# Side-chain replacements in a nanobody against mannose-6-phosphate isomerase

## Starting design and its interface

The target is mannose-6-phosphate isomerase, the enzyme that interconverts mannose-6-phosphate and fructose-6-phosphate. The chain used here may be a single domain of it.

Target sequence: MKNDNFRTALWTGKFLQLTLMSIEDEIGVEMHPNLDQFIRLEQGEGIIMMGDSRDNLNFRRKVRDAYAIIIPAGIWHNLINTGREPIKLYSIYAPPQHPWGTVHETREDAEENH

The binder is a nanobody, a single antibody domain that usually contacts its target mainly through three loops, CDR1, CDR2 and CDR3.

Starting design: QVQLAETGGGLVQPGGARTLSCAASESLDSISFLGWYRQAPGKPRELVAEISSRGKKFYGDSLKGRFTISRDNAANTVNLQMNNLAPEDTALYYCNATVEADEDFKSYWGQGTQVTVSS

Computed backbone of the complex, before any changes:
Amino acid sequence: MKNDNFRTALWTGKFLQLTLMSIEDEIGVEMHPNLDQFIRLEQGEGIIMMGDSRDNLNFRRKVRDAYAIIIPAGIWHNLINTGREPIKLYSIYAPPQHPWGTVHETREDAEENH
Amino acid sequence: QVQLAETGGGLVQPGGARTLSCAASESLDSISFLGWYRQAPGKPRELVAEISSRGKKFYGDSLKGRFTISRDNAANTVNLQMNNLAPEDTALYYCNATVEADEDFKSYWGQGTQVTVSS
């Protein structure tokens, strides 16, 4: 399924949530204390950044299509787009993070709901 | 190997301003992230500001709005403009460069420049 929104919650179950994301610039620095997150890049390239605090994302790795990323609960992170095209990815939250049916058309829309 | 030279530290009055400069031995375009961290005695080192090779800027959470990072391609420097300084900004300020190394990134640090905000 194609997705051009920053975030589309495609499926929300009891134990996990599948989202599709299109990242023009970055996801934004965030941390989820009570869930793990899986990310699979389907298109594009970037840098995944992780760390123990918002102000020290010292783990950094290049990622591209076909790469998988596991973000454990409590780990601060961001994903930066370093290519010319949007990063297309899907993400699984376990347990669910966003309300059922969430759509954020832009990153600004997602940030305004914090 | 990247060498980094910080300048601009010193004593400043509360409410004052100061610009730090970091000169890199390699082109700024070859450095993935270049910027500033700081460490006050007894506290962990924290991000102040950094800028990517593509010009994207990142700021420490509590510093947003008072500090501005910029590139000077002609001088091959990254500059930190600090405004409305307060005693809690007193720290050793380090320039940091993050450079691609195969599949990972390698970090290089300057020796640090002291900024002291005192009454």

Residue numbers simply count along each chain and follow no antibody numbering scheme. Both the complexes and the verdicts on binding come from computation: structures are predicted, and each design is judged on how its modelled interface scores, with nothing measured in the laboratory.

In the starting model, the binder covers a patch of target strands rich in positive charge, together with neighbouring acidic loops. From CDR1, binder Phe33 lies against target Ile47 and Arg60. From CDR3, binder Phe105 rests on target Ile47, Arg60, Arg61 and Lys62, while binder Glu100 and Asp104 form salt bridges with target Lys62 and Arg61. In CDR2, binder Glu50 pairs with target Arg60, binder Lys56 pairs with target Asp25 and Glu26, binder Arg54 sits against target Thr82, and binder Phe58 covers target Ile80. The framework also takes part: binder Leu47 and Asp61 hydrogen-bond to target Asp55 through their backbones, and Asp61 forms a salt bridge with target Arg54. Binder Glu46 lies close to target Asp55, which carries the same charge.

Each design below alters the incumbent, meaning the best design so far, and replaces it only if predicted to bind better.

## 1. Arg54→His, Glu100→Lys and Phe105→Ser

This design combines Arg54→His in CDR2 with Glu100→Lys and Phe105→Ser in CDR3, and is predicted to diminish binding severely. The starting design remains the incumbent. There, Glu100 forms a salt bridge with target Lys62, Phe105 covers target Ile47, Arg60, Arg61 and Lys62, and Arg54 touches target Thr82. The new model places none of the three replacements reliably. Lysine at 100 would put positive charge where target Lys62 already supplies it, a likely contributor, though the three effects cannot be separated.

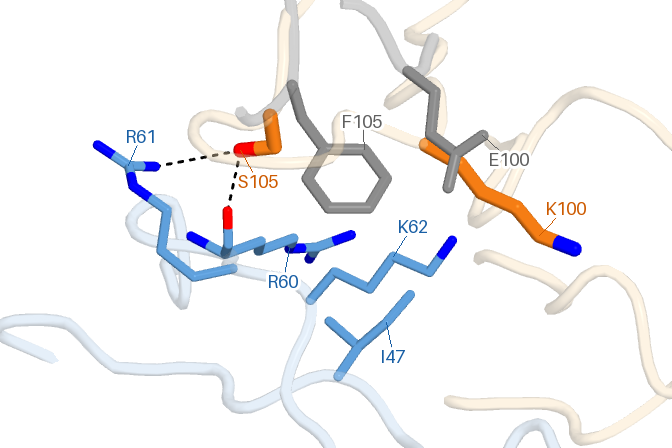
Close-up of Phe105→Ser and Glu100→Lys near target Ile47, Arg60, Arg61 and Lys62, with the old side chains in gray, the new ones in orange and the target's residues in blue. These views use one predicted model apiece and draw its polar contacts as dashes; the description keeps to bonds found in a majority of the models.

## 2. Asp104→Ser

Asp104→Ser, a single replacement in CDR3, is expected to leave affinity essentially unchanged, so the incumbent stays. Asp104 packs against target Arg61 and forms a salt bridge with it. Serine has no charge to offer and loses that bridge, but it still rests against the same arginine. The ion pair therefore seems to add little here, perhaps because the remaining contact is enough.

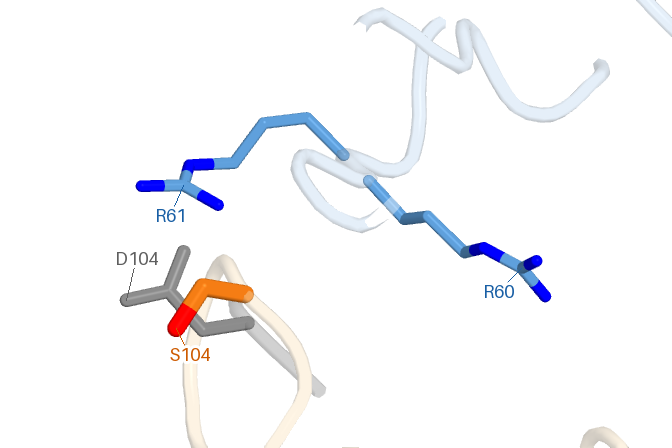
Close-up of Asp104→Ser beside target Arg60 and Arg61.

## 3. Leu34→Ile, Asp102→Gly and Glu103→Asp

Here Leu34→Ile in CDR1 joins Asp102→Gly and Glu103→Asp in CDR3. The design is predicted to boost binding by a clear margin and becomes the incumbent, carrying all three replacements forward. Position 34 has no steady target contact before or after, and Gly102 only grazes target Lys62. The visible gain is at 103: the glutamate makes just marginal contact with target Arg61 and Lys62, whereas the aspartate hydrogen-bonds to target Tyr67 and pairs backbone to backbone with target Lys62. Those new bonds plausibly account for some of the improvement, but no variant isolates them.

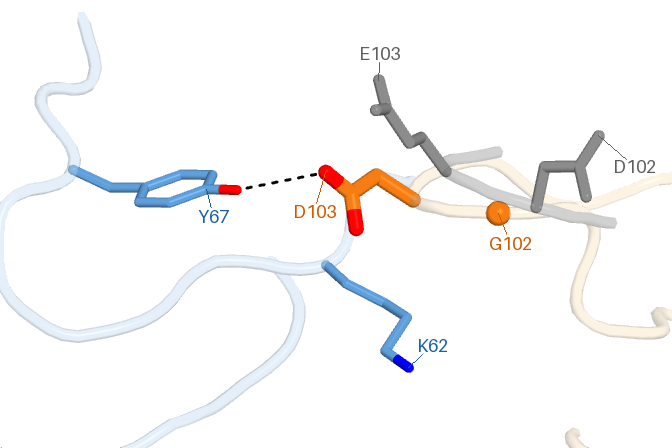
Close-up of Glu103→Asp and Asp102→Gly near target Lys62 and Tyr67.

## 4. Phe33→Tyr, Arg54→Pro and Lys56→Val

The replacements are Phe33→Tyr in CDR1 with Arg54→Pro and Lys56→Val in CDR2; together they are expected to reduce affinity drastically, and the incumbent is kept. In its model, Phe33 lies against target Ile47, Met49 and Ile80, Arg54 hydrogen-bonds to the backbone of target Thr82, and Lys56 forms salt bridges with target Asp25 and Glu26. The altered binder has no dependable placement. Valine cannot pair with the two acidic residues, which may explain part of the loss, though the share of each replacement is unknown.

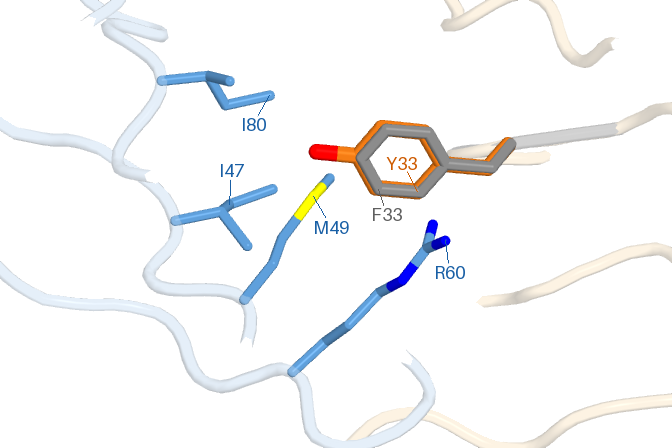
Close-up of Phe33→Tyr, the variant laid onto the earlier design's pose, near target Ile47, Met49, Arg60 and Ile80.

## 5. Phe33→Tyr, Asp103→His and Phe105→Asp

With Phe33→Tyr in CDR1 and both Asp103→His and Phe105→Asp in CDR3, binding is predicted to diminish sharply. Nothing is carried forward. The incumbent's Asp103 bonds to target Lys62 and Tyr67, and its Phe105 spreads over target Ile47, Arg60, Arg61 and Lys62. Neither arrangement can be traced in the new model, whose pose is uncertain. Aspartate at 105 gives up the aromatic surface that covers Ile47, a probable cost, but one that cannot be told apart from the other two.

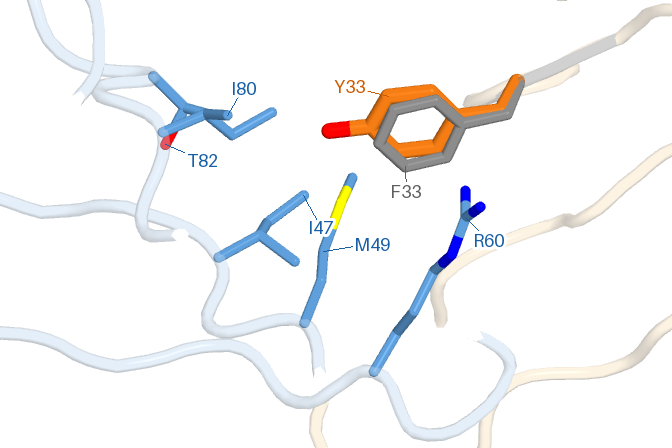
Close-up of Phe33→Tyr, the variant laid onto the earlier design's pose, near target Ile47, Met49, Arg60, Ile80 and Thr82.

## 6. Phe33→Leu, Asp103→Leu and Asp104→Glu

This design carries Phe33→Leu in CDR1 plus Asp103→Leu and Asp104→Glu in CDR3. Its affinity is expected to fall steeply, leaving the incumbent in place. Leucine at 33 is still nonpolar but lacks the ring that faces target Ile47, Met49 and Ile80. At 103, leucine has no polar side-chain group with which to replace the hydrogen bond to target Tyr67, which offers one likely reason for the loss. Glutamate at 104 keeps the charge that faces target Arg61. The binder's position is too uncertain to show which change matters most.

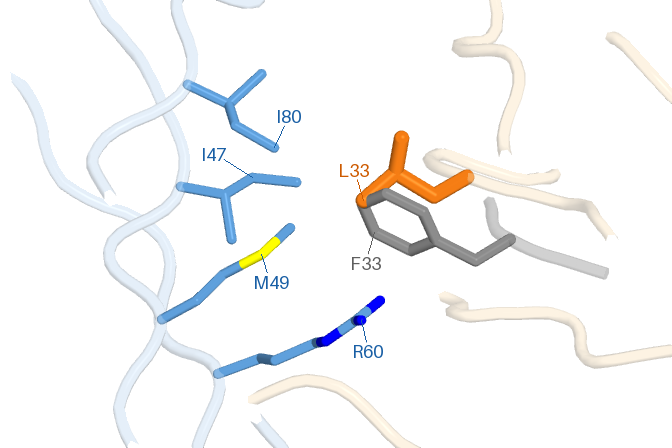
Close-up of Phe33→Leu near target Ile47, Met49, Arg60 and Ile80.

## 7. Phe105→Trp

A lone replacement in CDR3, Phe105→Trp, is predicted to diminish binding severely, and phenylalanine is retained. In the incumbent, Phe105 lies across target Ile47, Arg60, Arg61 and Lys62. Tryptophan is also aromatic but considerably larger, and the model no longer settles on a reliable pose. Since nothing else changes, the effect belongs to this position; the extra bulk probably does not fit the space that phenylalanine occupies.

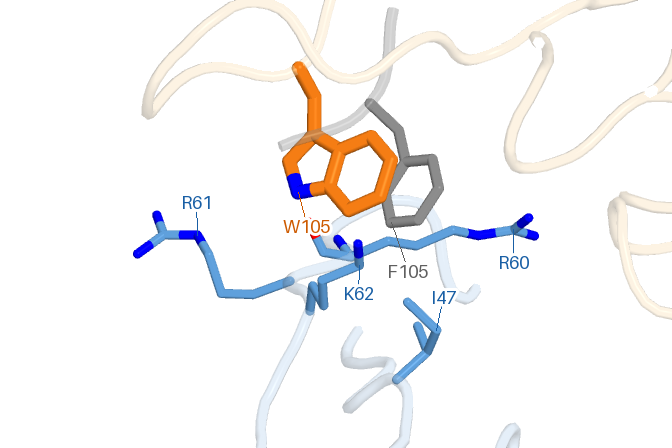
Close-up of Phe105→Trp near target Ile47, Arg60, Arg61 and Lys62.

## 8. Phe33→Val

Phe33→Val, made alone in CDR1, is expected to reduce affinity greatly, so the incumbent is unchanged. Phe33 sits against a nonpolar group on the target, Ile47, Met49 and Ile80. Valine suits such surroundings in polarity but is much smaller and has no ring. The modelled complex loses its well-defined arrangement, and the likeliest reason is that valine fills too little of the space.

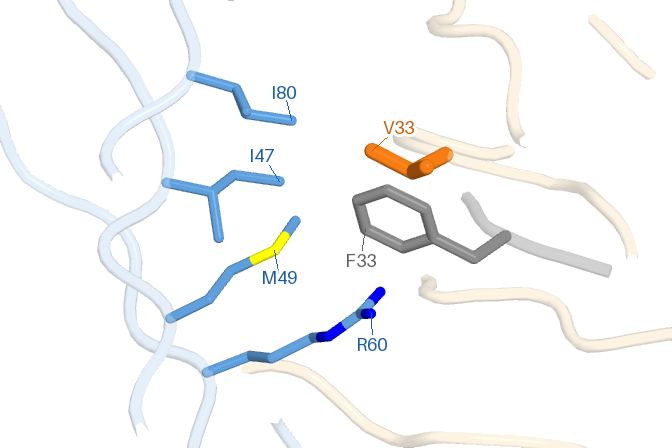
Close-up of Phe33→Val near target Ile47, Met49, Arg60 and Ile80.

## 9. Phe33→Tyr

On its own, Phe33→Tyr in CDR1 is predicted to diminish binding by a wide margin; the incumbent keeps its phenylalanine. Tyrosine preserves the ring and adds a single hydroxyl group. In the incumbent, that ring faces target Ile47, Met49 and Ile80, all nonpolar, and with tyrosine no trustworthy pose emerges. The added polar group is probably poorly accommodated there. This result also shows that tyrosine alone is enough to cause a large predicted loss, whatever the other replacements add in the two earlier designs that contain it.

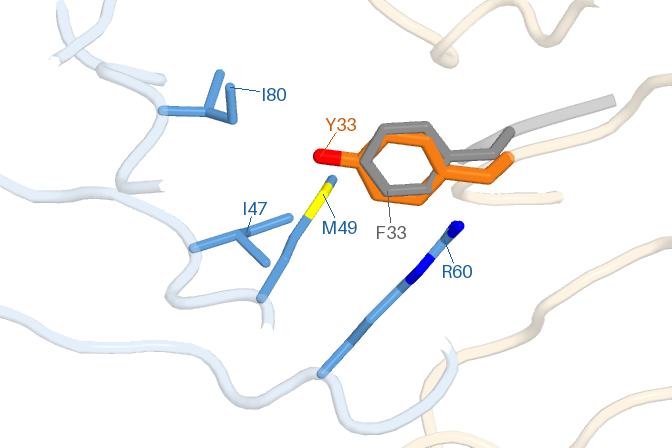
Close-up of Phe33→Tyr near target Ile47, Met49, Arg60 and Ile80.

## 10. Thr98→Arg

Thr98→Arg, a single replacement at the start of CDR3, is predicted to boost binding strongly, and the new design becomes the incumbent. Thr98 has no steady contact with the target. Arg98 hydrogen-bonds to the backbone of target Asn58 and packs along target Arg60, although the two arginines carry like charge. Asp103 also gains packing against target Lys62. The new hydrogen bond and packing seem to outweigh the repulsion.

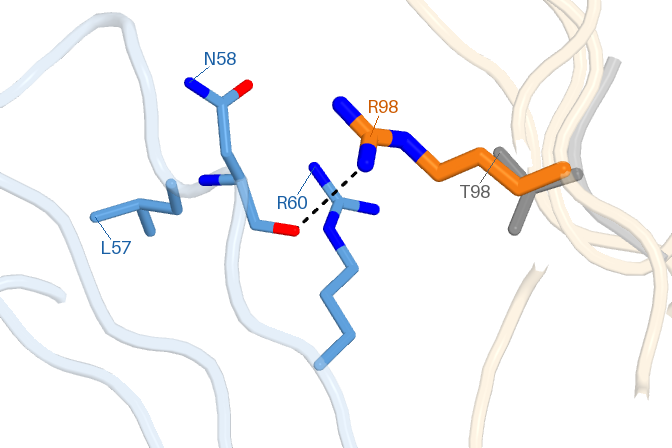
Close-up of Thr98→Arg near target Leu57, Asn58 and Arg60.

## 11. Phe33→Gln, Arg54→Lys and Phe105→Leu

Phe33→Gln in CDR1, Arg54→Lys in CDR2 and Phe105→Leu in CDR3 together are expected to reduce affinity drastically, and the incumbent holds. This time the contacts can be read. Gln33 keeps target Ile47 and hydrogen-bonds to target Arg60, but loses target Met49 and Ile80. Leu105 keeps Ile47 and Arg60, but loses target Arg61 and Lys62. Lys54 still rests on target Thr82 and now hydrogen-bonds to the backbone of target Gly83. Elsewhere, binder Tyr37 gains a hydrogen bond to Arg60, while Lys56 and Asp103 lose their packing on target Glu26 and Lys62. The loss of both aromatic side chains is a plausible cause, though the replacements are not separated.

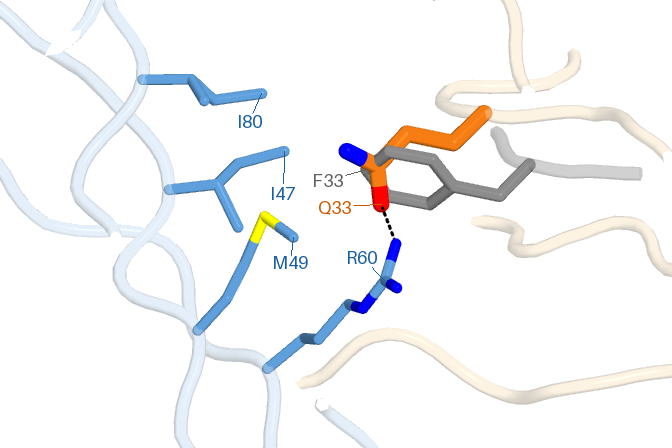
Close-up of Phe33→Gln near target Ile47, Met49, Arg60 and Ile80.

## 12. Lys57→Ile

Lys57→Ile in CDR2 is predicted to leave binding about where it was, so the incumbent is not replaced. Neither the lysine nor the isoleucine makes steady contact with the target. Exchanging a charged side chain for a nonpolar one therefore has little to act on at this interface, which fits the flat result.

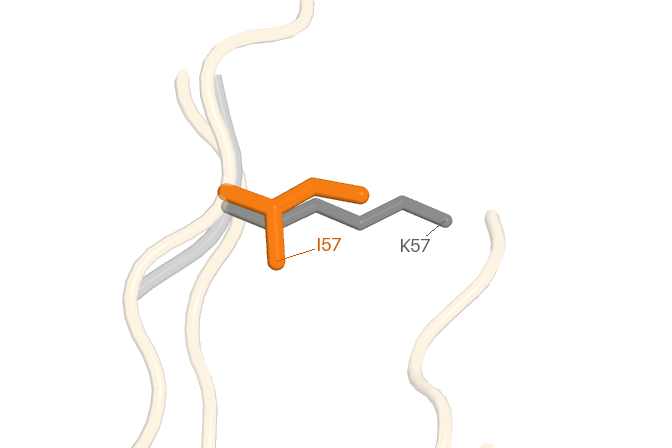
Close-up of Lys57→Ile, with no target residue close enough to be drawn.

## 13. Glu50→Tyr, Arg54→Thr and Arg98→Val

Glu50→Tyr and Arg54→Thr in CDR2, combined with Arg98→Val in CDR3, are expected to cut affinity severely. The incumbent continues. Its Glu50 forms a salt bridge with target Arg60, Arg54 bonds to the backbone of target Thr82, and Arg98 bonds to the backbone of target Asn58. The replacement model is too uncertain to show what takes their place. Valine cannot form a side-chain hydrogen bond as Arg98 does, which is one probable loss among three changes that remain entangled.

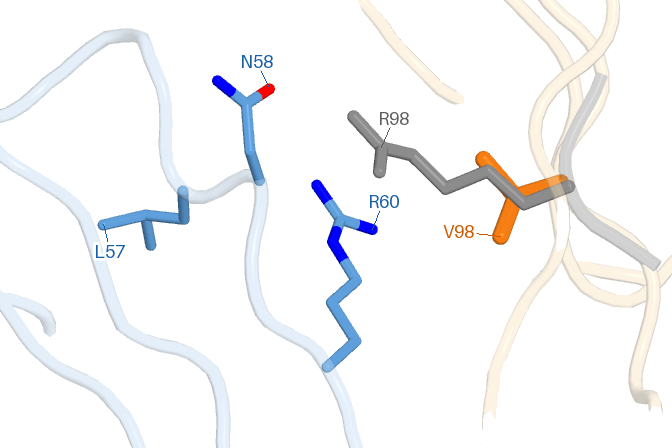
Close-up of Arg98→Val, the variant laid onto the earlier design's pose, near target Leu57, Asn58 and Arg60.

## 14. Arg54→Thr, Glu100→Tyr and Phe105→Val

Arg54→Thr in CDR2 appears with Glu100→Tyr and Phe105→Val in CDR3; the combination is predicted to diminish binding very markedly, and none of it is kept. In the incumbent, Glu100 is paired with target Lys62, and Phe105 covers that lysine along with target Ile47, Arg60 and Arg61. Tyrosine at 100 lacks the negative charge for the salt bridge, a reasonable partial explanation. With no settled pose, the contribution of each replacement stays open.

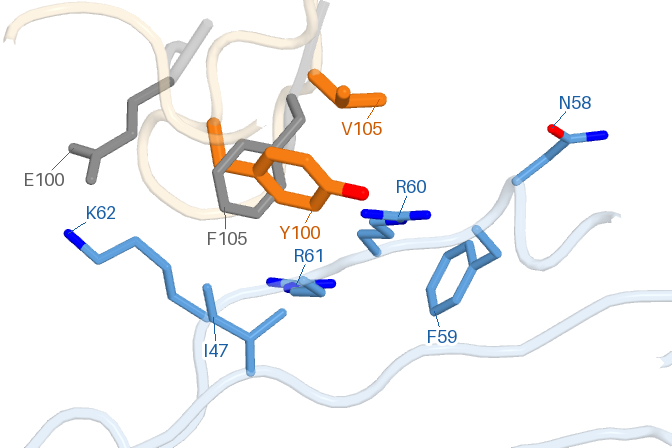
Close-up of Phe105→Val and Glu100→Tyr, the variant laid onto the earlier design's pose, near target Ile47, Asn58, Phe59, Arg60, Arg61 and Lys62.

## 15. Phe33→Leu, Arg98→Asp and Gly102→Asp

Phe33→Leu in CDR1 is joined by Arg98→Asp and Gly102→Asp in CDR3, and affinity is expected to drop heavily. The incumbent survives intact. Its Arg98 reaches the backbone of target Asn58 and lies along target Arg60, while Gly102 has only slight contact with target Lys62. Aspartate at 98 would remove the like charge beside Arg60, yet it is much shorter than arginine and may not reach the same partners. The model gives no reliable contacts, and the three effects are merged.

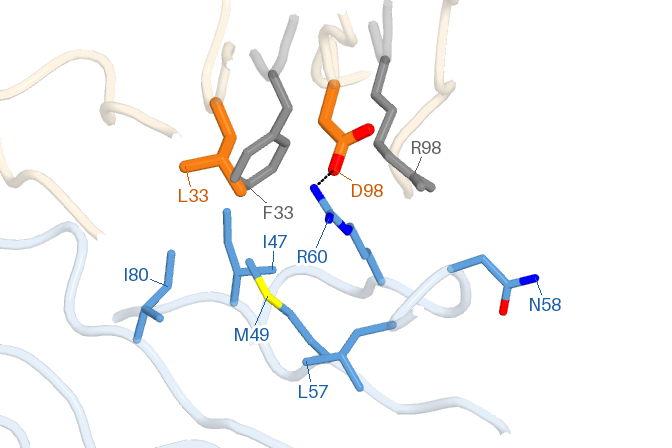
Close-up of Phe33→Leu and Arg98→Asp near target Ile47, Met49, Leu57, Asn58, Arg60 and Ile80.

## 16. Lys56→Arg, Arg98→Glu and Asp104→Glu

The design with Lys56→Arg in CDR2 and Arg98→Glu and Asp104→Glu in CDR3 is predicted to diminish binding severely, so the incumbent stands. Arg56 touches target Asp25 and hydrogen-bonds to its backbone, but the salt bridges with target Asp25 and Glu26 are gone. Glu98 has only faint contact with target Arg60 and no longer bonds to target Asn58. Glu104, by contrast, keeps the salt bridge with target Arg61. Phe33 also loses target Ile80, and Asp103 loses its packing on target Lys62. The missing bonds at 56 and 98 probably matter, in proportions that cannot be assigned.

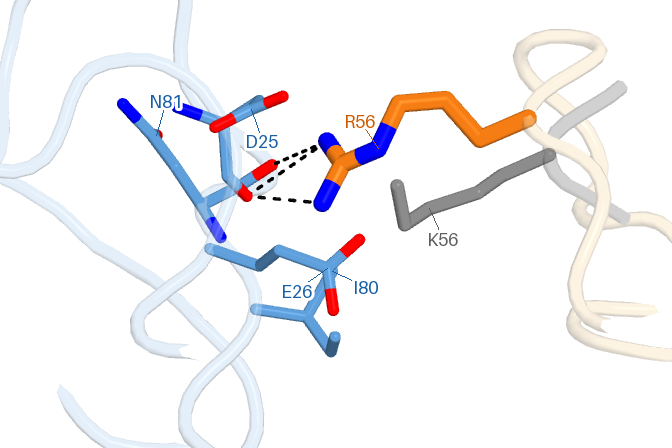
Close-up of Lys56→Arg near target Asp25, Glu26, Ile80 and Asn81.

## 17. Phe33→Lys

Phe33→Lys, again a lone change in CDR1, is expected to reduce affinity greatly, and phenylalanine stays in the incumbent. Lysine brings a positive charge to a place where the ring had faced target Ile47, Met49 and Ile80. No dependable pose results. A charged group is likely to be unfavourable against these nonpolar side chains.

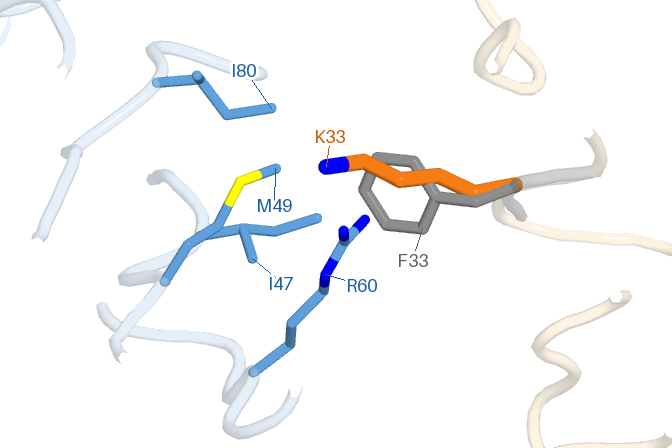
Close-up of Phe33→Lys, the variant laid onto the earlier design's pose, near target Ile47, Met49, Arg60 and Ile80.

## 18. Phe33→Asp, Arg54→His and Asp103→Tyr

Phe33→Asp in CDR1, Arg54→His in CDR2 and Asp103→Tyr in CDR3 are together predicted to diminish binding drastically. The incumbent is retained. Its Asp103 packs on target Lys62, pairs with it backbone to backbone and hydrogen-bonds to target Tyr67; its Phe33 meets target Ile47, Met49 and Ile80. The new complex is not modelled with confidence. Aspartate at 33 would set a charge against nonpolar residues, a likely part of the problem, but the trio cannot be divided.

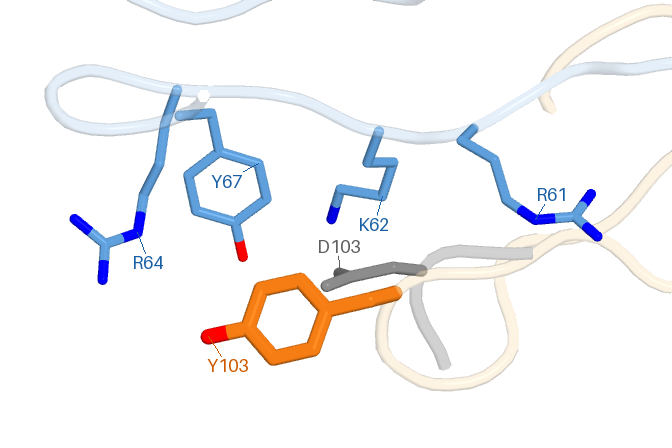
Close-up of Asp103→Tyr near target Arg61, Lys62, Arg64 and Tyr67.

## 19. Ser52→Leu, Ser53→Asn and Lys57→Leu

Three CDR2 replacements, Ser52→Leu, Ser53→Asn and Lys57→Leu, are together expected to enhance affinity plainly, and the design becomes the incumbent. Ser52 makes no steady contact, whereas Leu52 packs against target Ile47. Positions 53 and 57 lack steady contacts before and after. Elsewhere, Tyr37 gains a hydrogen bond to target Arg60 and Lys56 gains packing on target Ile80, while Phe33 loses Ile80 and Arg54 loses target Thr82. The new nonpolar contact at 52 is a plausible source of the gain, though it is not tested alone.

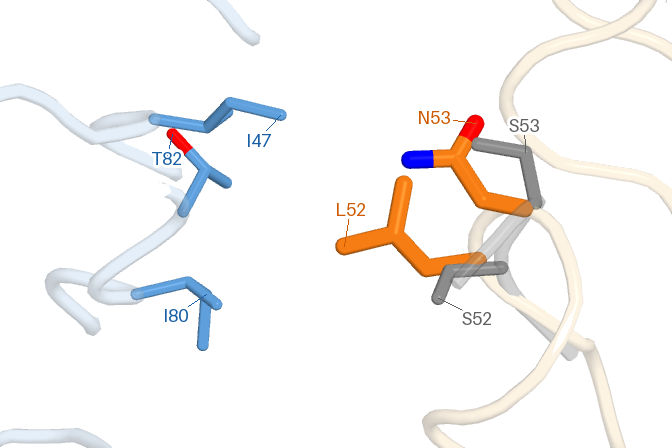
Close-up of Ser52→Leu and Ser53→Asn near target Ile47, Ile80 and Thr82.

## The best design

The last incumbent is the overall best, and its predicted binding is far stronger than that of the starting design. It carries Leu34→Ile, Ser52→Leu, Ser53→Asn, Lys57→Leu, Thr98→Arg, Asp102→Gly and Glu103→Asp.

Final design: QVQLAETGGGLVQPGGARTLSCAASESLDSISFIGWYRQAPGKPRELVAEILNRGKLFYGDSLKGRFTISRDNAANTVNLQMNNLAPEDTALYYCNARVEAGDDFKSYWGQGTQVTVSS

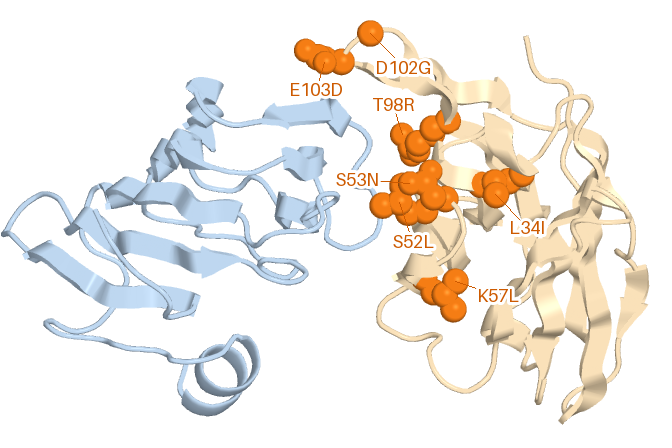
The whole final complex, with the target in pale blue, the binder in pale orange and the side chains that differ from the start shown as orange spheres.

## What this target wants from a binder

The predictions favor phenylalanine at binder positions 33 and 105, the aromatic core over target Ile47 and Arg60. At 33, tyrosine, valine and lysine each fail alone, so polar, small and charged side chains are best avoided; leucine, glutamine and aspartate fail only in combinations. At 105, tryptophan alone is too much, while serine, aspartate, leucine and valine appear only in losing groups.

Around this core, the predictions favor side chains that match the target's charges and backbone. Arginine at 98 is the clearest gain, because it is tested alone: it reaches the backbone of target Asn58 despite neighbouring Arg60. Valine, aspartate and glutamate there all accompany losses, always with other changes. Aspartate at 103 suits target Lys62 and Tyr67, and glutamate at 100 suits target Lys62, though neither is isolated. Glutamate at 50, opposite target Arg60, and lysine at 56, opposite target Asp25 and Glu26, also look worth keeping, with the same reservation. The salt bridge from position 104 to target Arg61 appears dispensable, since serine does about as well.

In CDR2, a nonpolar leucine at 52 is favored for its contact with target Ile47, provisionally, because it arrives with two other replacements. Position 57 tolerates isoleucine without visible effect. Every replacement of Arg54 occurs in a losing group, yet the best design gives up that residue's packing on target Thr82, so its importance remains unclear. Binder Glu46, still close to like-charged target Asp55, is never varied, and the predictions offer no guidance there.